# Shaping a minibinder against a VOC family protein

Our target is a protein from Actinomycetota that belongs to the vicinal oxygen chelate, or VOC, family.

Here is its sequence, which may be one domain of the full protein: MSHTHSTGQRTKSTAALSMVNIDSADPARLARFYAAAFGWEVTYSDENYGMVEGDGIKIGFGKIEGFRPAQWPDEAGTKRFHLDLQVDDLDEAAESLCAIGASQPEFQPGAGRWRVLLDPDGQPFCLSPRPEATS

The site we are looking at is made of several strands and the loops around them, with a mixture of aromatic rings, prolines and charged side chains. To it we bring a minibinder of 81 residues.

Here is the starting design: GKQRQSFVEGEYSVYVVSEPDGDNSVVKLLIYDINDHSLAPPVATITIPASDLPAPKDKAGRLKVHKKLAKKQIKKIEAAQ

Structure prediction before any mutation:
Amino acid sequence: MSHTHSTGQRTKSTAALSMVNIDSADPARLARFYAAAFGWEVTYSDENYGMVEGDGIKIGFGKIEGFRPAQWPDEAGTKRFHLDLQVDDLDEAAESLCAIGASQPEFQPGAGRWRVLLDPDGQPFCLSPRPEATS
Amino acid sequence: GKQRQSFVEGEYSVYVVSEPDGDNSVVKLLIYDINDHSLAPPVATITIPASDLPAPKDKAGRLKVHKKLAKKQIKKIEAAQ
């Protein structure tokens, strides 16, 4: 559309986000875990790579030889990224996710307001309650 | 060995770690901001020589000291904001 007339500002983007990639010890297992967690599809899976897709988002998992997850508690600040998931109920979601391969560490700095879990590769991620719509 | 204790003070979570140091040991209090969901490192760390604490068997006495020290540090954090 080269025929833009604008009474406001138009911004062109230089790039489009294609996907986020997460390092993994076992990409197929991690892809199955997150697909089950989000209700998404596993769109690719082998020993070296997995991919899940849903809600307009792609997440890939690439195998890293000698993979070591970030420490939790992370005293040294070695964690770079983590997923932050919205859930309806922290206890119910943590129970469900642990049933499919997550684990819940003892240290919980959220004090009941949010929850830390470890995924099947031992990487920490966060659960937070969904905001409630006011009626 | 590692001693596991955690407690809440206001808007902060405090995690207690014991570390050996030759014939001496230290206890670290790691203070996290509950409102910070980034899973960041502690906003403050208190290191206490074990000789400044009640005996290891006196867990209730240690907890009282840990809470007192954490409250003092949290006041400093809040005053700087």

Every structure and every change in binding that we discuss is a computational prediction, with no experimental observation behind it. A script picks the swaps, and each mutant is built from the best design so far, the current lead, and compared with it. At the outset, the calculation cannot place the binder on the target with any confidence.

## The binder's strands and their surroundings

We begin with two binder swaps, Val8 to Ile in the first strand and Pro41 to Thr in a loop. Without a reliable placement, neither old residue has contacts we can name. Predicted binding stays about the same. The mutant's position is still uncertain, and we keep the starting design.

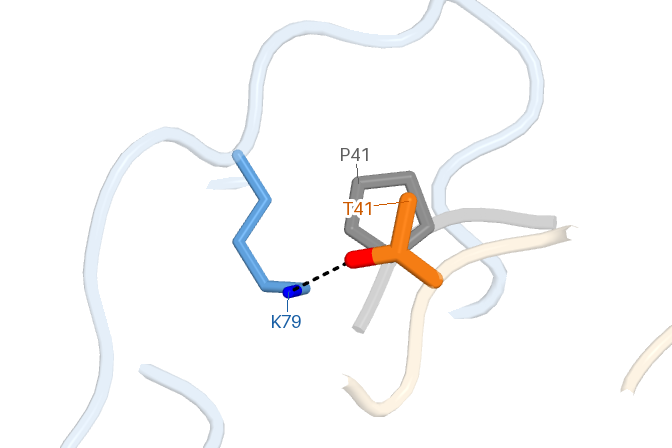
Pro41 to Thr near target Lys79, with the old binder laid onto the new pose; in the close-ups, old side chains are gray, new ones orange and target residues blue. Dashes in these pictures mark polar contacts in a single prediction; a bond that most other predictions lack is treated as absent in the text.

Now take Gln3 to His in the first strand and Tyr15 to Ala in the second, again with no known contacts to lose. This mutant is favored by the calculation and becomes the current lead. It also settles into a definite position, with binder His3 against target Pro73, Glu106 and Phe107, and binder Ala15 against Pro73 and Phe107. We cannot tell which swap is responsible.

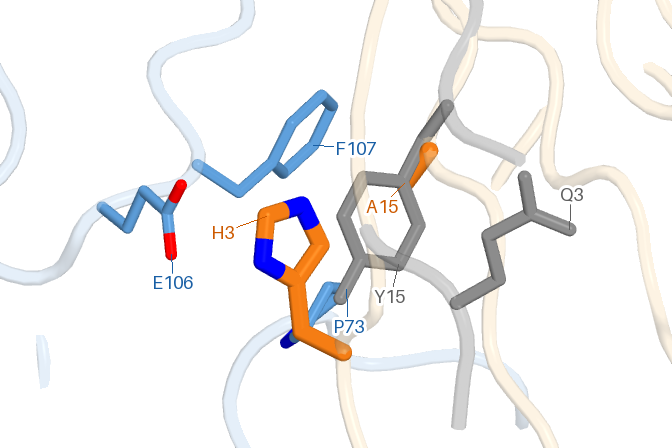
Tyr15 to Ala and Gln3 to His, with target Pro73, Glu106 and Phe107.

The next mutant combines Ala15 to Tyr, beside target Pro73 and Phe107, with Pro42 to Lys, where the fourth strand touches target Glu75. It is predicted to bind far more tightly, and both swaps go forward.

Tyr15 lies against target Pro73, Glu75 and Phe107 and hydrogen-bonds to Glu75. That glutamate also gains a salt bridge from binder Arg4, packing from Val17 and a hydrogen bond to its backbone from Lys28. Meanwhile His3 loses its contacts, and Lys42 has no lasting partner. The ring plausibly fills space that alanine leaves empty. But the starting design has Tyr15 too, so His3, Lys42 or both must help in a way the contacts don't explain.

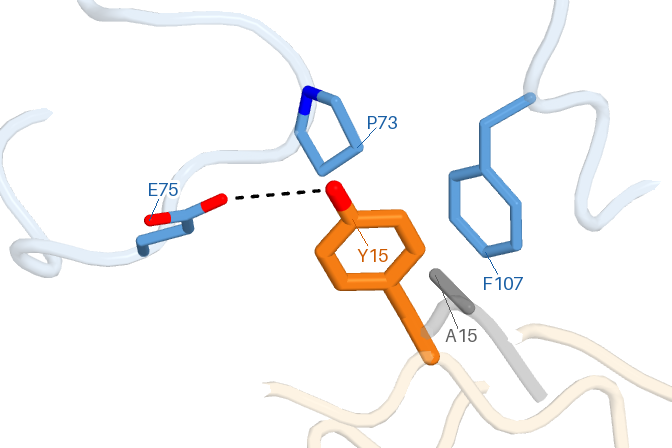
Ala15 to Tyr, with target Pro73, Glu75 and Phe107.

## The binder loop facing target His82 and Trp114

Binder His37 packs against target Trp114, hydrogen-bonds to Asp84 and makes a backbone hydrogen bond to His82. The swap is His37 to Thr, on its own. The mutant outperforms the current lead in silico and takes its place. Thr37 keeps all those interactions and adds contact with target Cys126. Its compact, branched side chain probably fits better while still offering the aspartate a polar partner.

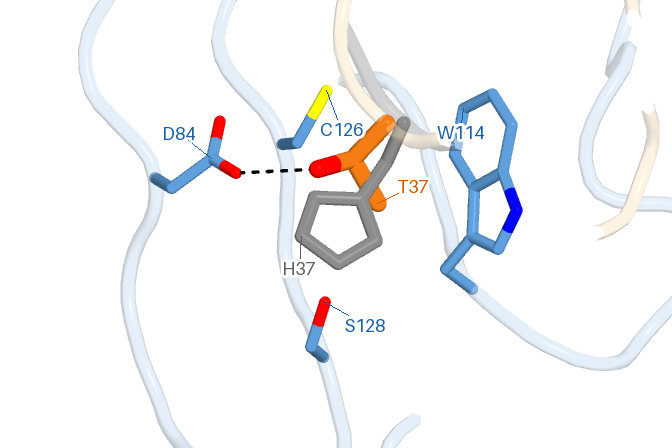
His37 to Thr, with target Asp84, Trp114, Cys126 and Ser128.

Further along the loop, Leu39 sits among target Trp72, Lys79, His82, Trp114 and Cys126. Leu39 to Val comes with Val17 to Ala, which trims a second-strand residue resting on target Glu75. Predicted binding is much weaker. Val39 keeps most of its neighbors, trading packing on Lys79 for a backbone hydrogen bond, but Ala17 hardly reaches Glu75 and binder Thr37 loses Cys126. Looser packing at either position may outweigh a new salt bridge from binder Lys2 to Glu75.

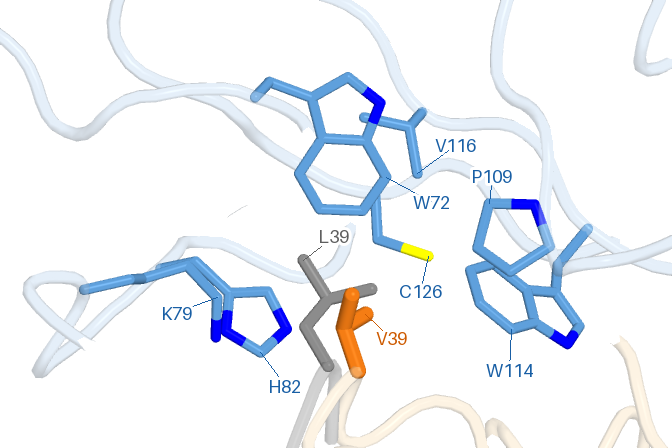
Leu39 to Val, with target residues including Trp72, Lys79, His82, Trp114 and Cys126.

What about Ser18 to Leu with Ser38 to Thr? Ser18, in the second strand, has no regular contact with the target, and Ser38, in the loop, only grazes target Lys79 and His82. The calculation has no real preference, so the current lead stays. The new residues are as uninvolved as the old ones, which probably explains the tie.

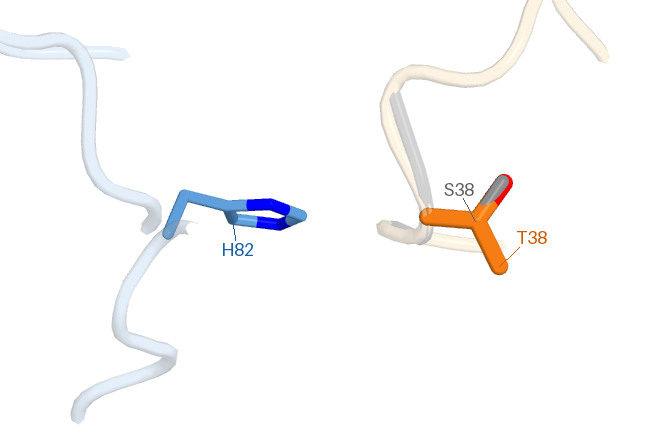
Ser38 to Thr, beside target His82.

## Around target Glu75 and Phe107

We return to binder Tyr15, which touches target Pro73, Glu75 and Phe107, for the single swap Tyr15 to Asp. The calculation strongly disfavors it, and the binder can no longer be placed reliably. Here we can pin the result on one position. The likely reason is that aspartate removes the ring's packing surface and brings a negative charge close to Glu75.

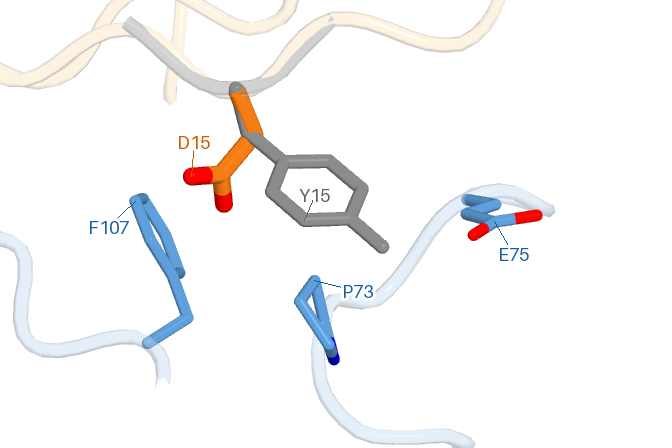
Tyr15 to Asp, laid onto the earlier design's pose, with target Pro73, Glu75 and Phe107.

In the first strand, Arg4 forms a salt bridge with target Glu75. With Arg4 to Lys, predicted binding is essentially unchanged, and we keep arginine. Lysine makes the same bridge, binder Lys2 adds one to Glu75, and Tyr15 loses its hydrogen bond there. Either positive side chain seems to serve.

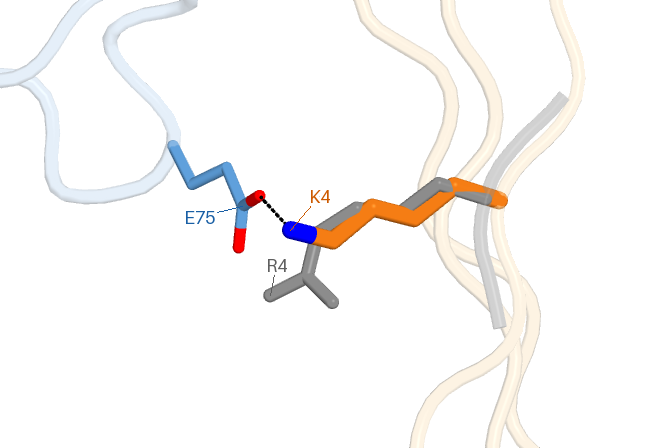
Arg4 to Lys, with target Glu75.

Tyr15 to Gln is now paired with Ile34 to Trp. Tyr15 has its usual partners, while Ile34, in a loop, contacts target Ala111 and Arg113 and makes a backbone hydrogen bond to Trp114. By the score, this mutant is far inferior. No trustworthy placement remains. Losing the ring at position 15 or crowding position 34 could each be the cause.

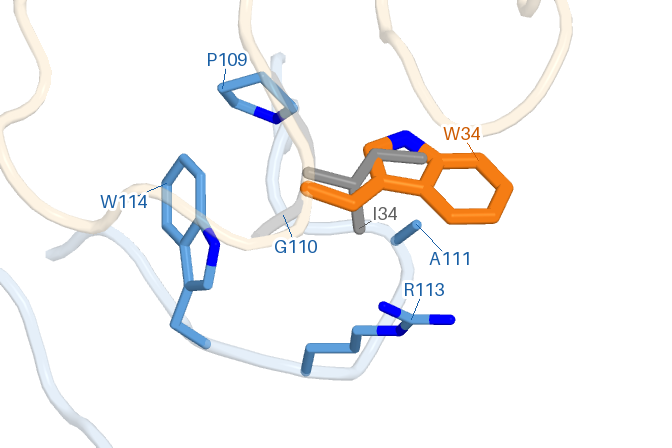
Ile34 to Trp, with target Pro109, Gly110, Ala111, Arg113 and Trp114.

Consider Tyr15 to Thr with Tyr32 to Glu. Both tyrosines touch target Phe107, and Tyr32, in the third strand, also meets Trp72 and Pro109. The mutant is predicted to bind much more weakly, and its position on the target becomes uncertain. A small polar residue and an acid are presumably poor substitutes for rings against this largely nonpolar surface, though we cannot separate their effects.

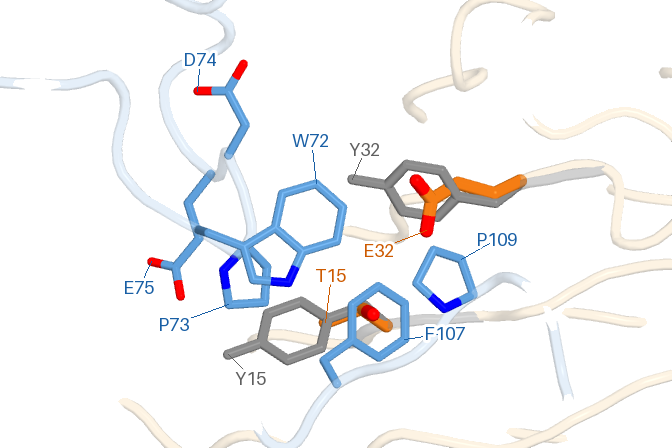
Tyr15 to Thr and Tyr32 to Glu, laid onto the earlier design's pose, with target residues including Trp72, Pro73, Glu75, Phe107 and Pro109.

## Along the target from Phe107 to Trp114

Binder Ser6, in the first strand, rests on target Phe107, and Ile34 lies against Ala111 and Arg113. The swaps are Ser6 to Arg and Ile34 to Leu. In silico, the pair underperforms by a wide margin. Yet Arg6 keeps Phe107 and adds a salt bridge to target Glu106, and Leu34 keeps isoleucine's contacts and adds Gly110. Binder Tyr32 does lose target Trp72, which may signal an unhelpful shift. Extra contacts need not mean stronger predicted binding.

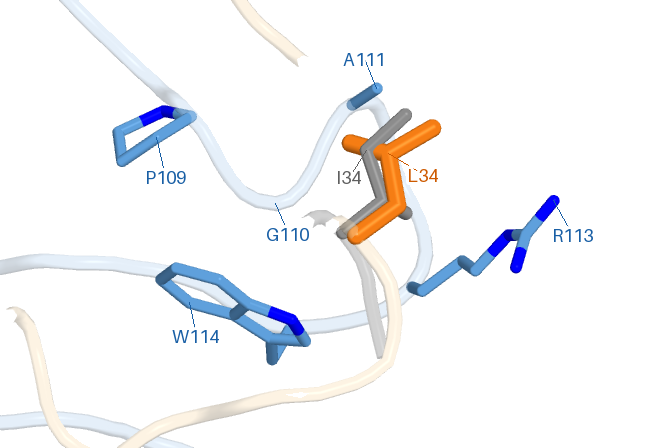
Ile34 to Leu, with target Pro109, Gly110, Ala111, Arg113 and Trp114.

Next come Tyr15 to Trp, at the Pro73, Glu75 and Phe107 patch of the target, and Leu39 to Asn, in the pocket around Trp72 and Trp114. Predicted binding falls sharply. Trp15 touches Phe107 and Gln108, leaving Pro73 and Glu75, and Asn39 only brushes Lys79 and His82. Binder Thr37 also loses Cys126 and its backbone bond to His82. Asparagine probably suits the pocket poorly, but the larger ring may share the blame.

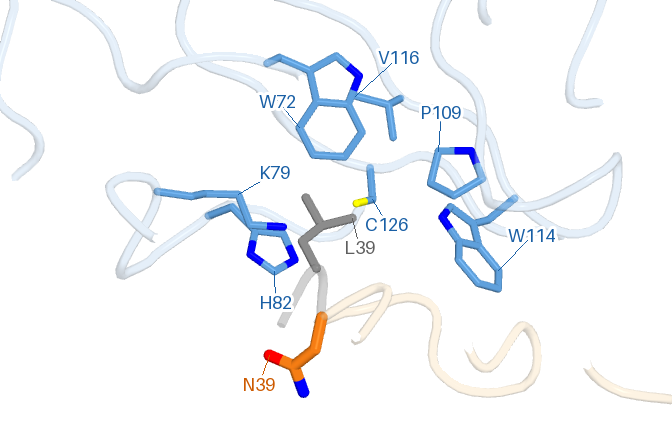
Leu39 to Asn, with target residues including Trp72, Lys79, His82, Trp114 and Cys126.

Tyr15 to Phe removes the hydroxyl from the residue that hydrogen-bonds to target Glu75, and its companion, Ile34 to Phe, puts a ring where isoleucine meets Ala111 and Arg113. This mutant is inferior by the score, though less severely than the previous one. Both phenylalanines keep the old packing partners, but the bond to Glu75 goes, and binder Thr37 loses target Asp84 and Cys126. One possibility is that extra bulk at position 34 nudges the loop.

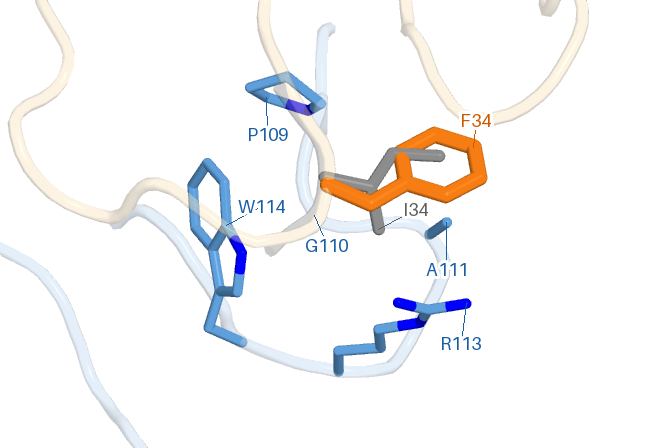
Ile34 to Phe, with target Pro109, Gly110, Ala111, Arg113 and Trp114.

Val16 follows Tyr15 in the second strand but makes no persistent contact with the target. Val16 to Ala performs about equally in silico, and the current lead stands. Alanine has no steady partner either, as we might expect when neighboring side chains in a strand point opposite ways. Tyr15 again loses its hydrogen bond to target Glu75 at no evident cost, suggesting that its packing matters more.

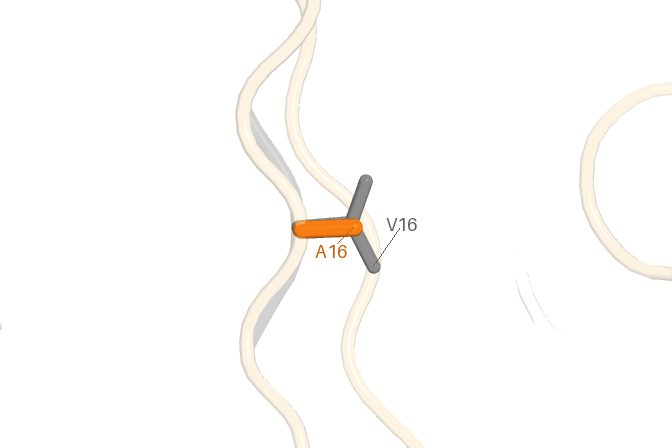
Val16 to Ala, with no target residue close enough to be drawn.

Back in the binder loop, Asp36 skims target Trp114, while Leu39 packs against it and the rest of that pocket. Asp36 to Leu with Leu39 to Val is heavily disfavored by the calculation. Leu36 gains a backbone hydrogen bond to Trp114, but Val39 retains only Trp72 and His82. Both mutants carrying Val39 fare poorly, which hints that leucine's reach matters, although each has a second swap.

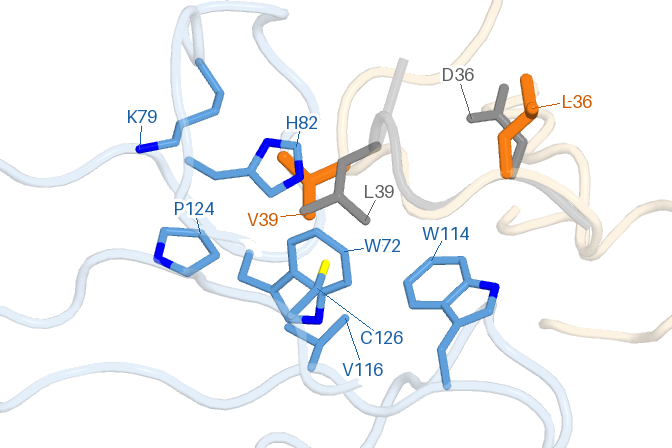
Leu39 to Val and Asp36 to Leu, with target residues including Trp72, His82, Trp114, Pro124 and Cys126.

Ser13, in the second strand, touches target Pro109 and hydrogen-bonds to its backbone, and Asn35, in the loop, hydrogen-bonds to target Arg113. What happens with Ser13 to Phe and Asn35 to Trp? The mutant is predicted to bind far more weakly. Phe13 lies along Phe107, Gln108 and Pro109, and Trp35 against Arg113, but both hydrogen bonds disappear. Binder Ser6 also loses Phe107, Tyr32 loses Trp72, and Glu11 loses its salt bridge to Arg113. The added bulk may push these neighbors out of place.

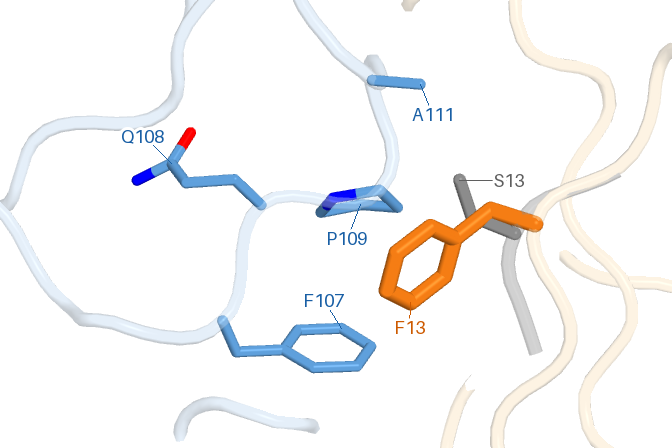
Ser13 to Phe, with target Phe107, Gln108, Pro109 and Ala111.

## The binder's second and third strands

Val17 to Arg changes a residue resting on target Glu75, and Tyr32 to Ile changes the ring that meets Trp72, Phe107 and Pro109. Together they greatly underperform in silico. Arg17 forms a salt bridge with Glu75, but binder Arg4 loses its own, as though the two compete. Ile32 misses Trp72, and binder Thr37 loses Asp84 and Cys126. New contacts from binder Leu30 to Pro73 and Glu75, and from Ser38 to Lys79, apparently fail to compensate.

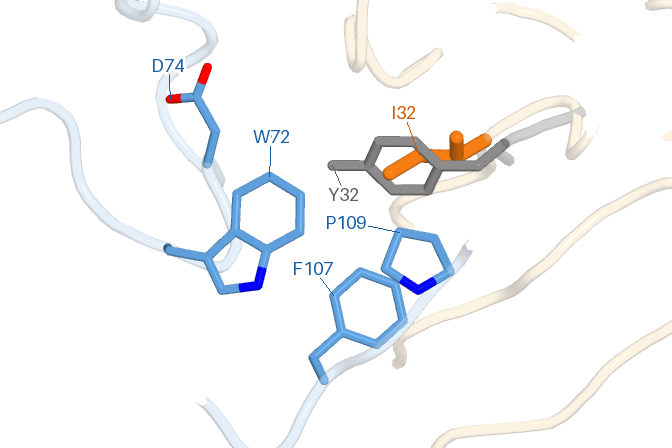
Tyr32 to Ile, with target Trp72, Asp74, Phe107 and Pro109.

Now take Tyr15 to Lys, facing target Pro73, Glu75 and Phe107, with Asp33 to Phe, where the third strand lightly touches target Trp114. Predicted binding is much weaker. Lys15 stays against Pro73 and Phe107 but makes no salt bridge with Glu75, which binder Leu30 now touches, and Phe33 finds no stable partner. The missing tyrosine ring is a plausible cause, though the swap at position 33 may contribute.

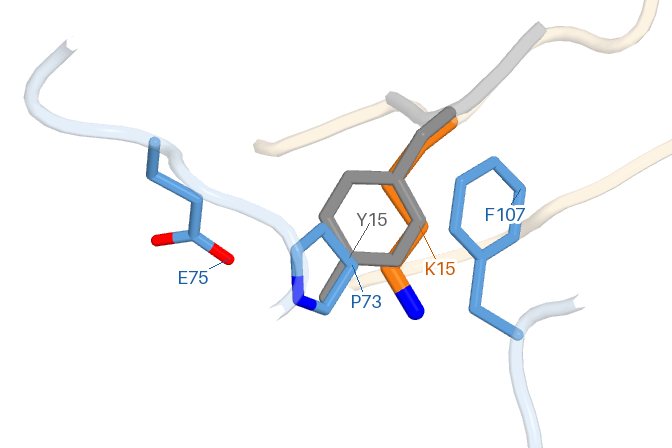
Tyr15 to Lys, with target Pro73, Glu75 and Phe107.

## The whole interface

The best design overall carries Gln3 to His, His37 to Thr and Pro42 to Lys. It is predicted to bind far more tightly than the start, with a confidently modelled interface.

Here is its sequence: GKHRQSFVEGEYSVYVVSEPDGDNSVVKLLIYDINDTSLAPKVATITIPASDLPAPKDKAGRLKVHKKLAKKQIKKIEAAQ

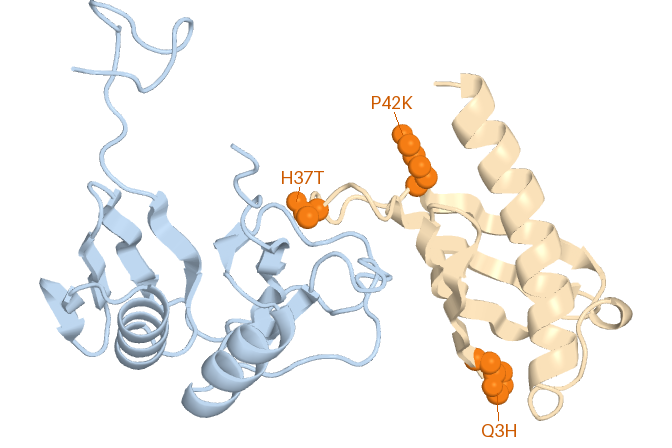
The whole final complex, with the target pale blue, the binder pale orange and the side chains that differ from the start as orange spheres.

So what does this target want? On the binder's strands, the predictions favor Tyr15 against target Pro73, Glu75 and Phe107, and Tyr32 reaching Trp72, Phe107 and Pro109. They favor keeping target Glu75 surrounded by Val17, Lys28 and a positive residue at position 4, either arginine or lysine. Small side chains at binder positions 6 and 13 appear to suit the surface by Phe107 and Pro109. His3 and Lys42 belong to the favored design, though neither holds the target directly.

In the binder loop, the predictions favor a compact, polar threonine at 37 by target Asp84 and Cys126, a nonpolar leucine at 39 in the pocket by Trp72 and Trp114, and isoleucine at 34. Binder Asn35 and, from another loop, Glu11 give target Arg113 its polar partners. The evidence is most direct at positions 4, 15 and 37, where swaps come singly; the rest relies on paired swaps or modelled contacts alone.

The predictions argue against an acid at position 15 and, more tentatively, against removing either tyrosine ring, shortening Leu39 or making it polar, and adding bulk at 6, 13, 34 or 35. They also favor preserving the existing fit over gaining a new contact that displaces an established one.